# Editing a minibinder against the Vibrio protein YafP

The target was YafP, a putative N-acetyltransferase from Vibrio, and the sequence used may be one domain of it.

Target sequence: MHDEIIITSNQNKFLPTLRQIYLASRTTTFKWLDSKQFCLADFDIDVEGEQIWVALCKGNPVGFISIWEPENFIHHLYISPEYTRKGIGARLLEFVKPRYTRLSLKCMQPNKSALNFYQSHGFISQSQHMDEFGGYHYLTYEE

Starting minibinder, 63 residues: MSEAEARILVRKFRLRIRQLYGEAAADAVTSELDGDTLTLRASGDREYRVTARNPHALFLIPV

Folding the sequences together gives this model.
């Protein structure tokens, strides 16, 4: 029996777990920032106004993708550290690809594994930029 | 860009500035919405412009 992953829209009962996934994933991803500045409530602000799709394993949230729909911009794609390398990120990404005419995202230049992941799923680096947070790629996907 | 969307984006920007530079820096953030262009200022004389045509310039950001 393989792991069954169900993708569904967000619900209030998922929020405590999503906050924890967000905090844990950001701490791991942004090692150059002082993680003491991150808190659980940051999730609520960071996803405000966004469409959230949640990956469930046996009914428990194990990852999510969050989209700022006015710009079809993928703001967050995070998987619980215990469930990485199980294809859940790909499942979430492939779930949202047919729902939007175009998707875009920002990938920081040092994050080579994320860049490789998106490019292997059909995203193309359109441009590169520098801001206060460092260098980044602007990636897009069009079907 | 609607005013409601701009207010949400200002909150996200302020959160990020707090994470990088602390509460005082976040409190000092100012914003101006002129038609379709939202301009955000943070300490250090940095100015960020977000429009419907290039939302990535500010948006955050991971990953």
């Amino acid at each position: 029996m393989h792991d069954e992953i169900i993708i569904t829209s967000n619900q209030n009962k998922f929020l405590p777990t999503l906050r924890q996934i967000y905090l844990a994933s950001r701490t791991t991803t942004f090692k150059w920032l002082d993680s003491k500045q991150f808190c659980l409530a940051d999730f609520d602000i960071d996803v405000e106004g966004e469409q959230i799709w949640v990956a469930l394993c046996k009914g428990n949230p194990v990852g999510f993708i969050s989209i700022w729909e006015p710009e079809n911009f993928i703001h967050h794609l995070y998987i619980s550290p215990e469930y990485t390398r199980k294809g859940i990120g790909a499942r979430l990404l492939e779930f949202v690809k047919p729902r939007y005419t175009r998707l875009s995202l920002k990938c920081m230049q040092p994050n080579k594994s994320a860049l490789n992941f998106y490019q292997s799923h059909g995203f193309i680096s359109q441009s590169q930029h520098m801001d206060e947070f460092g260098g980044y790629h602007y990636l897009t996907y069009e079907e | 860009m609607s005013e409601a969307e701009a207010r949400i984006l200002v909150r996200k920007f302020r959160l990020r500035i707090r994470q990088l530079y602390g509460e005082a820096a976040a409190d000092a953030v100012t914003s101006e919405l002129d038609g379709d262009t939202l301009t955000l200022r943070a300490s250090g004389d940095r100015e960020y412009r977000v429009t419907a045509r290039n939302p990535h310039a500010l948006f955050l950001i991971p990953v």

The site on the target combined an acidic stretch (D42, D46, E48, E50), an aromatic patch (W68, F73, H75) beside E71, and a loop carrying E132 and F133. All structures and outcomes here were computed, and none was checked by experiment.

In the starting model, the binder's first helix faced the acidic stretch, forming salt bridges through R11, K12, R16 and R18. Its third strand met target E132. Its C-terminal loop placed P55 against target E71, F59 on the aromatic patch, and L60 and I61 against target F133. Every edit below was made in the binder.

## L20F

L20F on the binder left predicted binding flat against the starting design, which was kept. At this first-helix position, leucine and phenylalanine both rested against target L33 and F133, suggesting that either hydrophobic side chain covered the spot adequately.

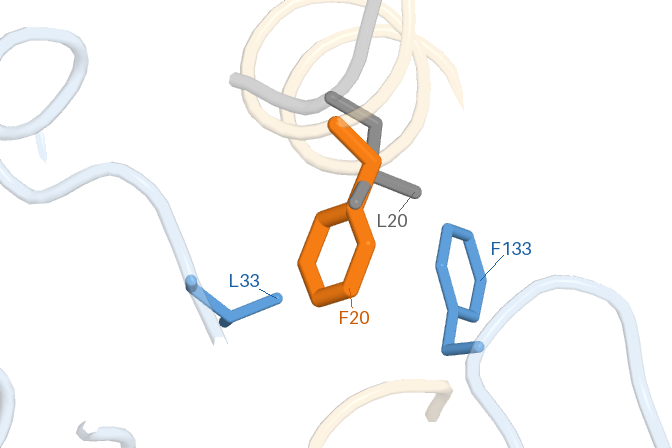
L20F beside target L33 and F133, with the old side chain in gray, the new one in orange and target residues in blue. Dashes in these pictures mark polar contacts in a single prediction; some don't hold up in repeat predictions, and the text doesn't count them.

## E5D/R16Y/A57M

The main point about E5D/R16Y/A57M was that it weakened the modelled interaction. In the first helix, the shorter D5 kept target W68 but lost P70, while Y16 traded the salt bridge to target D46 for contacts with H75 and F133. Loop residue M57 reached target Y138. The new contacts apparently did not repay the losses, though no single edit could be blamed.

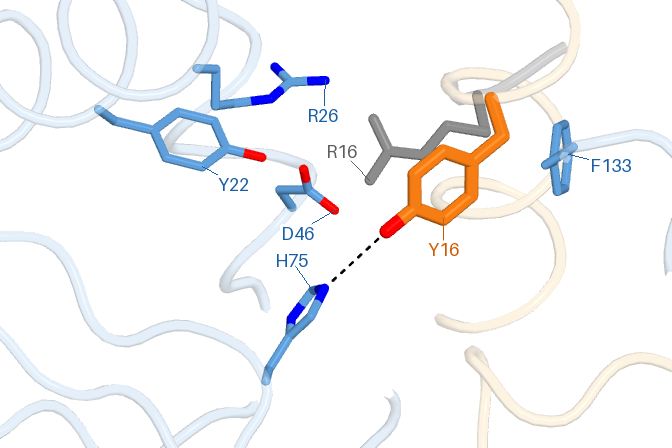
R16Y with target R26, D46, H75 and F133.

## I8L/R11E/L15F

The binder was changed by I8L/R11E/L15F, and a severe impairment of predicted binding followed. The mutant could not be placed reliably on the target. Among these first-helix edits, R11E put an acid where arginine had paired with target E48, so repulsion was a plausible cause. Altered packing at binder positions 8 and 15 may also have contributed.

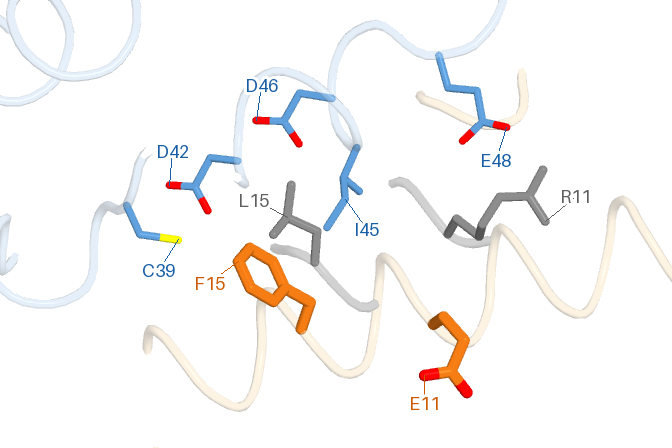
L15F and R11E with target D42, I45, D46 and E48.

## R11Q/L15Y/I61M

The R11Q/L15Y/I61M mutant seemed, in the model, to bind less strongly than the best design so far. It also sat differently. Neutral Q11 gave up the salt bridge to target E48 and hydrogen-bonded to W68 and E71. Y15 lay against target E48, G49 and W68, away from the helix that leucine had touched, and M61 lost target F133.

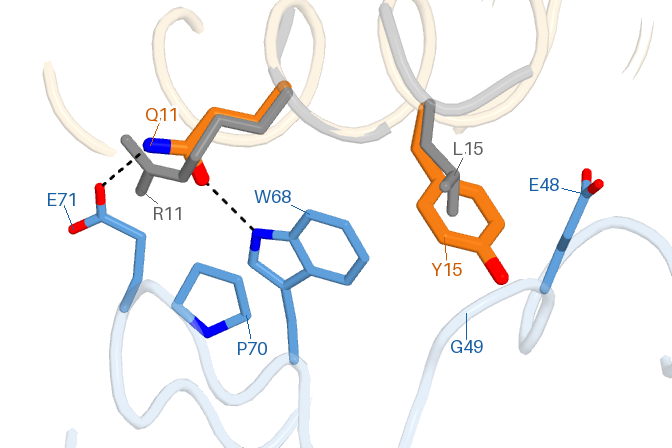
L15Y and R11Q near target E48, W68 and E71, with the old binder laid onto the new pose.

## R46Y/F59Y/I61Q

Introduced into the best design so far, R46Y/F59Y/I61Q produced no net change in computed binding. Strand residue Y46 lost the salt bridge to target E132, Y59 left the aromatic patch and only grazed target K106, and Q61 lost target F133. The contacts did not explain why these losses were tolerated.

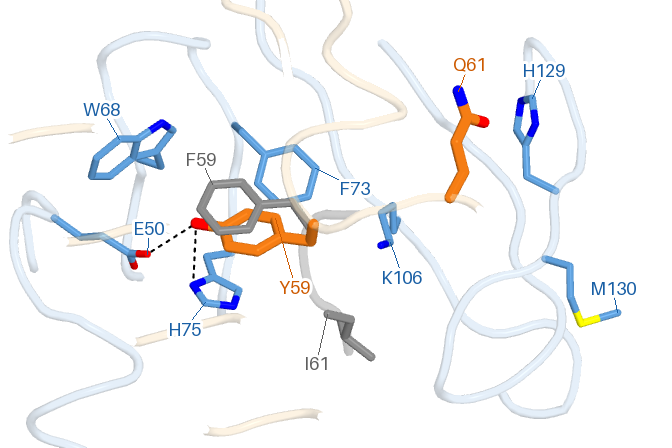
F59Y and I61Q with target W68, F73, H75 and K106.

## P55Q

For the P55Q mutant, the interface was predicted to bind no differently. Glutamine stayed against target E71, bonded to it through the backbone, and added a hydrogen bond to target W68. Neighbouring binder H56 switched from target H129 and Y136 to E71 and F73, so gains and losses may have balanced.

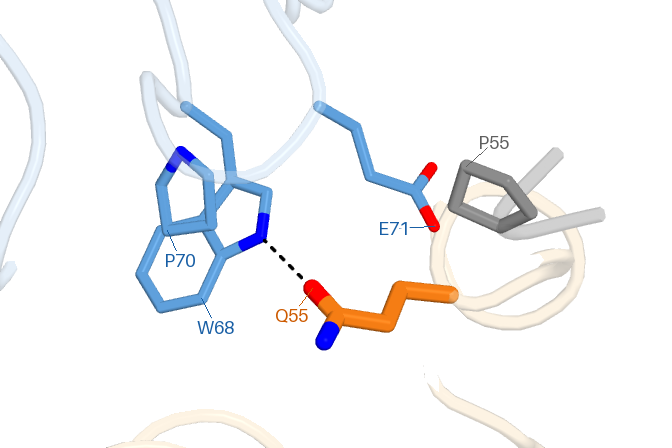
P55Q with target W68, P70 and E71.

## Y48N

Y48N on the binder kept expected binding level with the best design so far. In the third strand, asparagine preserved tyrosine's contact with target E132 and added a hydrogen bond to it. An aromatic ring seemed unnecessary beside this acid.

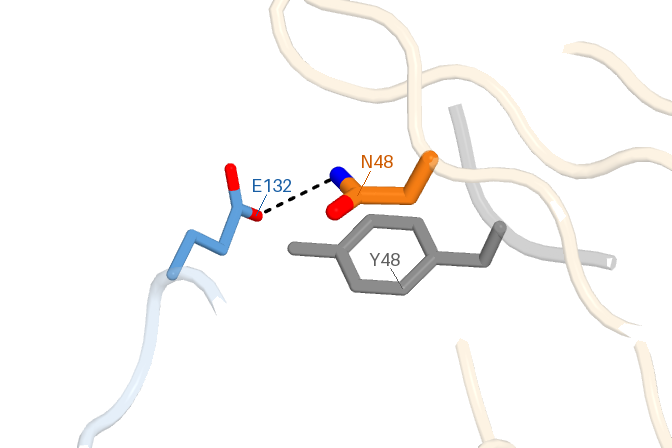
Y48N beside target E132.

## R16M/A52I/F59L

The effect of R16M/A52I/F59L was to weaken the predicted interaction. The binder shifted, with M16 lying against target E132 and F133 instead of pairing with D46. In the loop, neither I52 nor L59 held a steady contact, whereas F59 had covered the aromatic patch. The cost could not be divided among the edits.

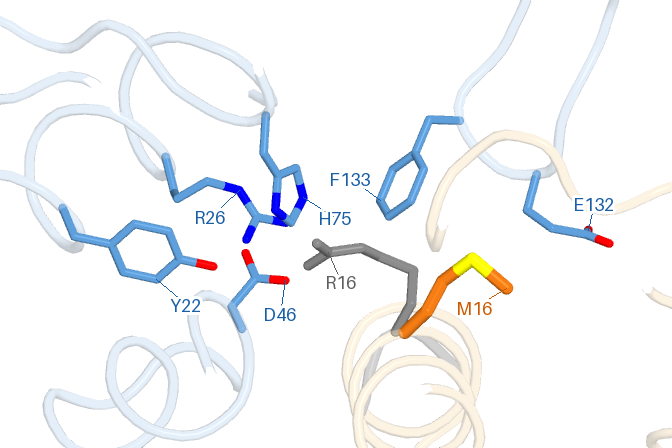
R16M with target R26, D46, E132 and F133.

## P55S

The binder was changed by P55S, and predicted binding was enhanced. This became the best design so far. Proline had simply leaned on target E71, whereas serine hydrogen-bonded to target W68 and E71 and added a backbone bond to E71. Binder H56 also bonded to that glutamate. Replacing proline frees a backbone NH, but glutamine had done that without benefit, so the short hydroxyl side chain reaching target E71 probably mattered.

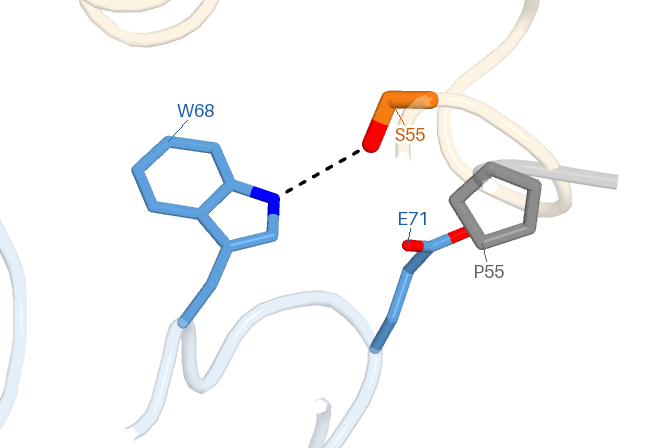
P55S with target W68 and E71.

## I8L/L60M

The I8L/L60M mutant appeared in the model to bind less strongly than the P55S design. L8 touched target E48 and W68 just as isoleucine had, while M60 moved from target F133 to F30. Binder R16 also lost its salt bridge to target D46. Even conservative hydrophobic swaps seemed able to disturb the fit elsewhere.

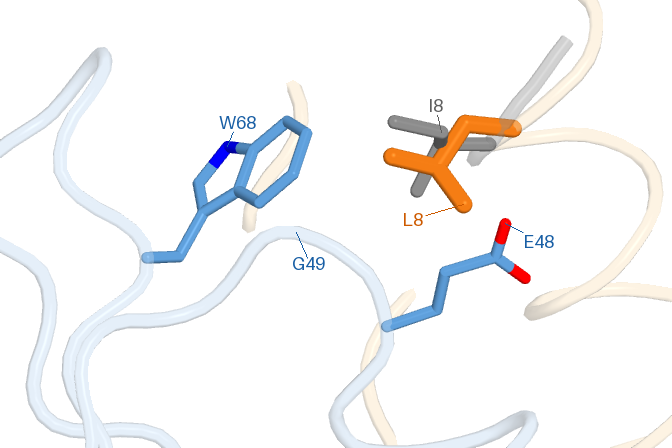
I8L with target E48, G49 and W68.

## F59T

Placed in the best design so far, F59T produced a loss in predicted binding. Phenylalanine had nestled against target W68, F73 and H75, but threonine touched only K106. Binder S55 lost its hydrogen bonds too, suggesting that the ring helped seat this version of the loop.

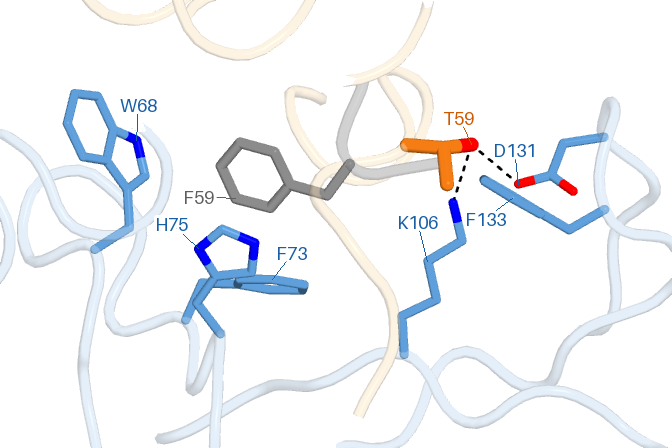
F59T with target W68, F73, H75 and K106.

## R46K/L60F

For the R46K/L60F mutant, computed binding was essentially unchanged. K46 only brushed target E132, giving up the salt bridge, while F60 kept leucine's contact with target F133. As with the earlier mutant containing R46Y, that salt bridge appeared dispensable.

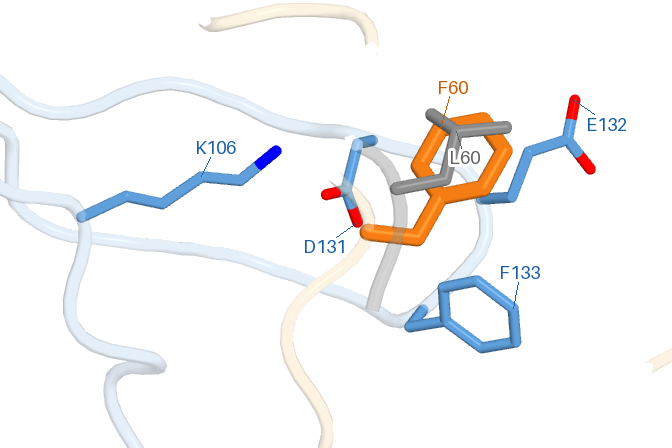
L60F with target K106, D131, E132 and F133.

## L20M/R53E/V63A

L20M/R53E/V63A on the binder left predicted binding flat, so the P55S design stayed in place. M20 kept target F133 and added L33. In the loop, E53 remained at the fringe of target E71, and terminal A63 exchanged valine's scattered, faint contacts for packing and a backbone hydrogen bond with target N111.

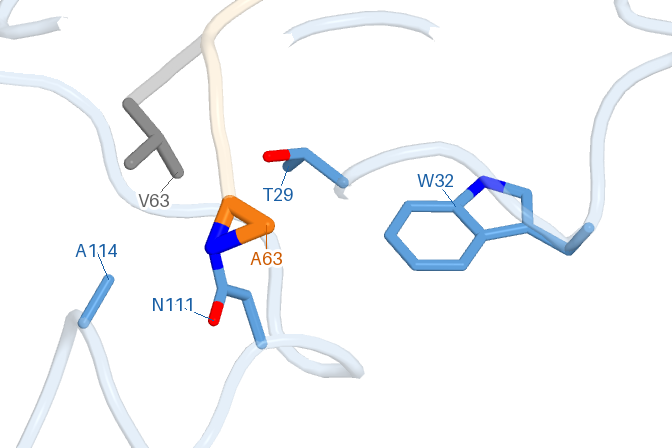
V63A near target T29, W32 and N111, with the old binder laid onto the new pose.

## S55K

What stood out about S55K was that it greatly weakened the modelled interaction. Despite its complementary charge, lysine hardly reached target E71. Serine's hydrogen bonds disappeared, as did those from binder H56 to that glutamate. The long, charged side chain probably could not fit this close-range polar network.

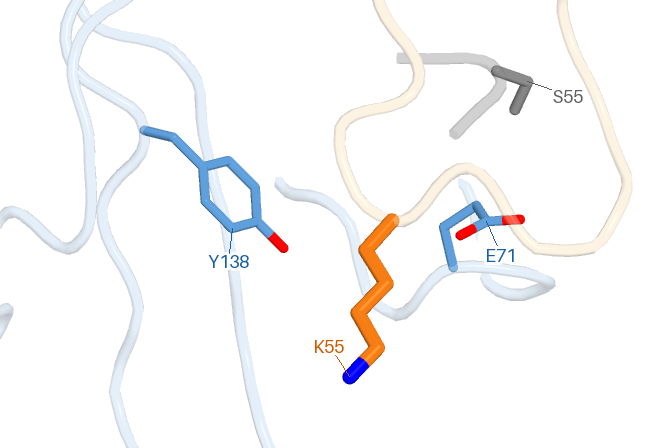
S55K near target E71 and Y138, with the old binder laid onto the new pose.

## K12F/L60R

The binder was changed by K12F/L60R, and predicted binding fell sharply. No dependable placement emerged. K12 had paired with target E50, bonded to the backbone of D46 and E48, and lain against W68. Phenylalanine cannot supply those polar interactions, and R60 put a charge where leucine had met target F133. Either edit could have been responsible.

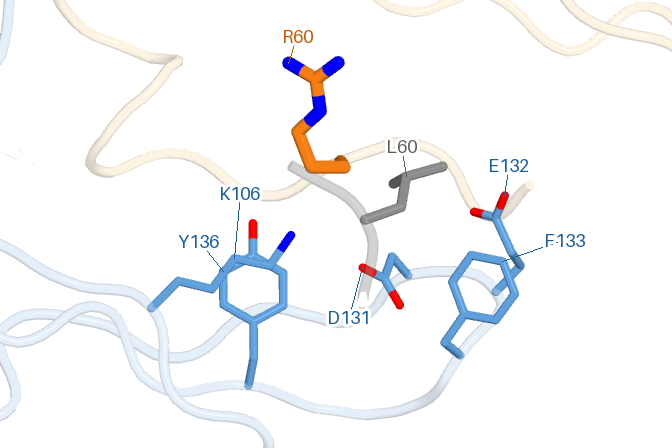
L60R near target K106, E132 and F133, with the mutant laid onto the earlier design's pose.

## R53E/V63A

The R53E/V63A mutant seemed, by prediction, to bind more strongly than the best design so far, and both edits were carried forward. Contacts did not explain the gain, since both loop positions only skimmed the target before and after. The same pair had been neutral alongside L20M, which suggested that methionine at binder position 20 had cancelled the benefit.

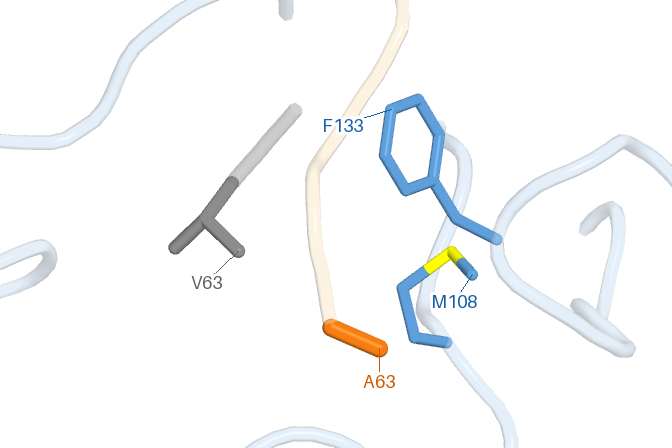
V63A near target M108 and F133, with the old binder laid onto the new pose.

## E5M/E23Q/I61E

Added to the best design so far, E5M/E23Q/I61E produced a gain in computed binding and was kept. M5 lay against target W68 as well as P70, and E61 replaced packing against target K106 and M108 with a salt bridge to R26. Position 23, in the second helix, made no steady contact either way. Both the hydrophobic cover and the charge pair were plausible contributors, but neither was tested alone.

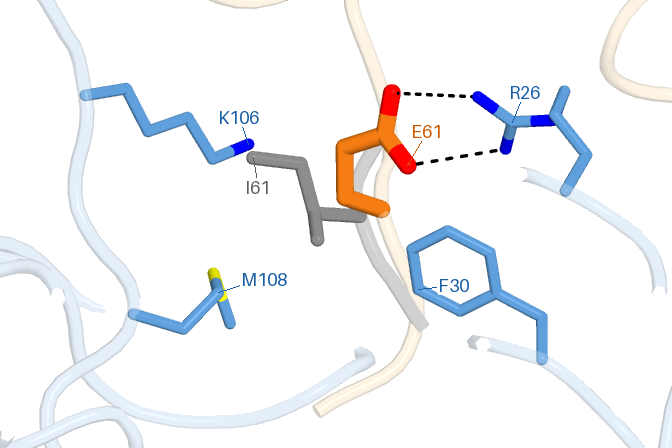
I61E with target R26, F30, K106 and M108.

## S55T/E61L

For the S55T/E61L mutant, the interface was predicted to bind worse. T55 retained serine's hydrogen bonds to target W68 and E71. L61 lost the salt bridge to target R26, making a backbone bond to K106 instead, and binder P62 lost target F30. The missing charge pair looked the likelier cause, although threonine's extra methyl group could not be excluded.

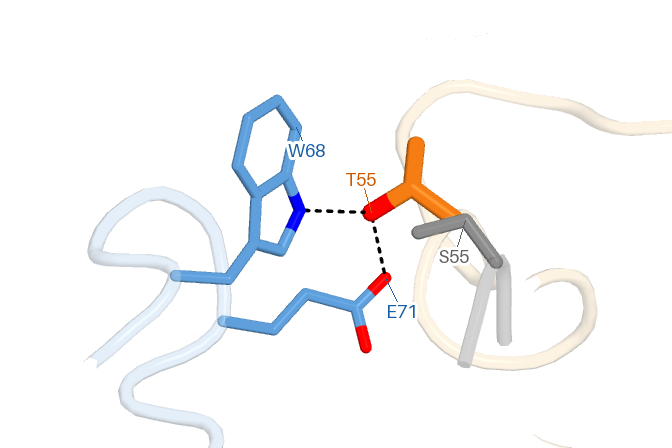
S55T with target W68 and E71.

## L9Y/R18S/Y21S

L9Y/R18S/Y21S on the binder sent predicted binding far below the best design so far. Y9 stayed on target W68 and added a hydrogen bond, but the serines lost R18's links to target Q37 and D42 and Y21's bond to target E132. The binder shifted, and its R16 parted from target D46. Serine was probably too short to anchor this end of the first helix.

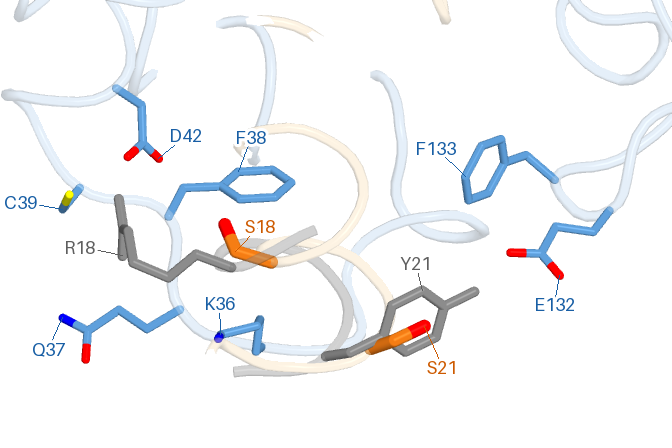
R18S and Y21S with target Q37, D42, E132 and F133.

## The final design

The best design overall carried E5M/E23Q/R53E/P55S/I61E/V63A. It was predicted to bind far better than the starting design, with a confidently modelled interface.

Final sequence: MSEAMARILVRKFRLRIRQLYGQAAADAVTSELDGDTLTLRASGDREYRVTAENSHALFLEPA

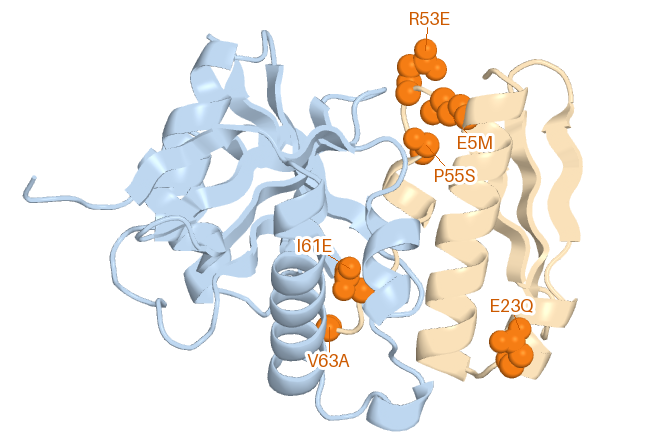
The final complex, with the target in pale blue, the binder in pale orange and the side chains that differ from the start as orange spheres.

## What the predictions favored

The predictions favored a first helix presenting long, basic side chains to the target's acids. Binder R11, K12, R16 and R18 paired with target E48, E50, D46 and D42, respectively. Around them, hydrophobic M5, I8 and L9 covered target W68, L15 lay against target I45, and Y21 bonded to target E132. Every mutant that replaced one of those basic residues fared worse, although each carried other edits too.

In the binder's loop, the preferred arrangement was a small hydrogen-bonding serine at 55, working with H56 at target E71, and phenylalanine at 59 on the aromatic patch. Leucine or phenylalanine suited binder positions 20 and 60 against target F133, and glutamate at 61 appeared to suit target R26. Binder E53 and A63 helped as a pair for no evident structural reason, while strand positions 46 and 48 tolerated change.

The clearest things to avoid in the binder were lysine at 55 and threonine at 59, each of which lowered predicted binding alone. Combined edits also argued against methionine at 20 and against removing or reversing the first helix's positive charges.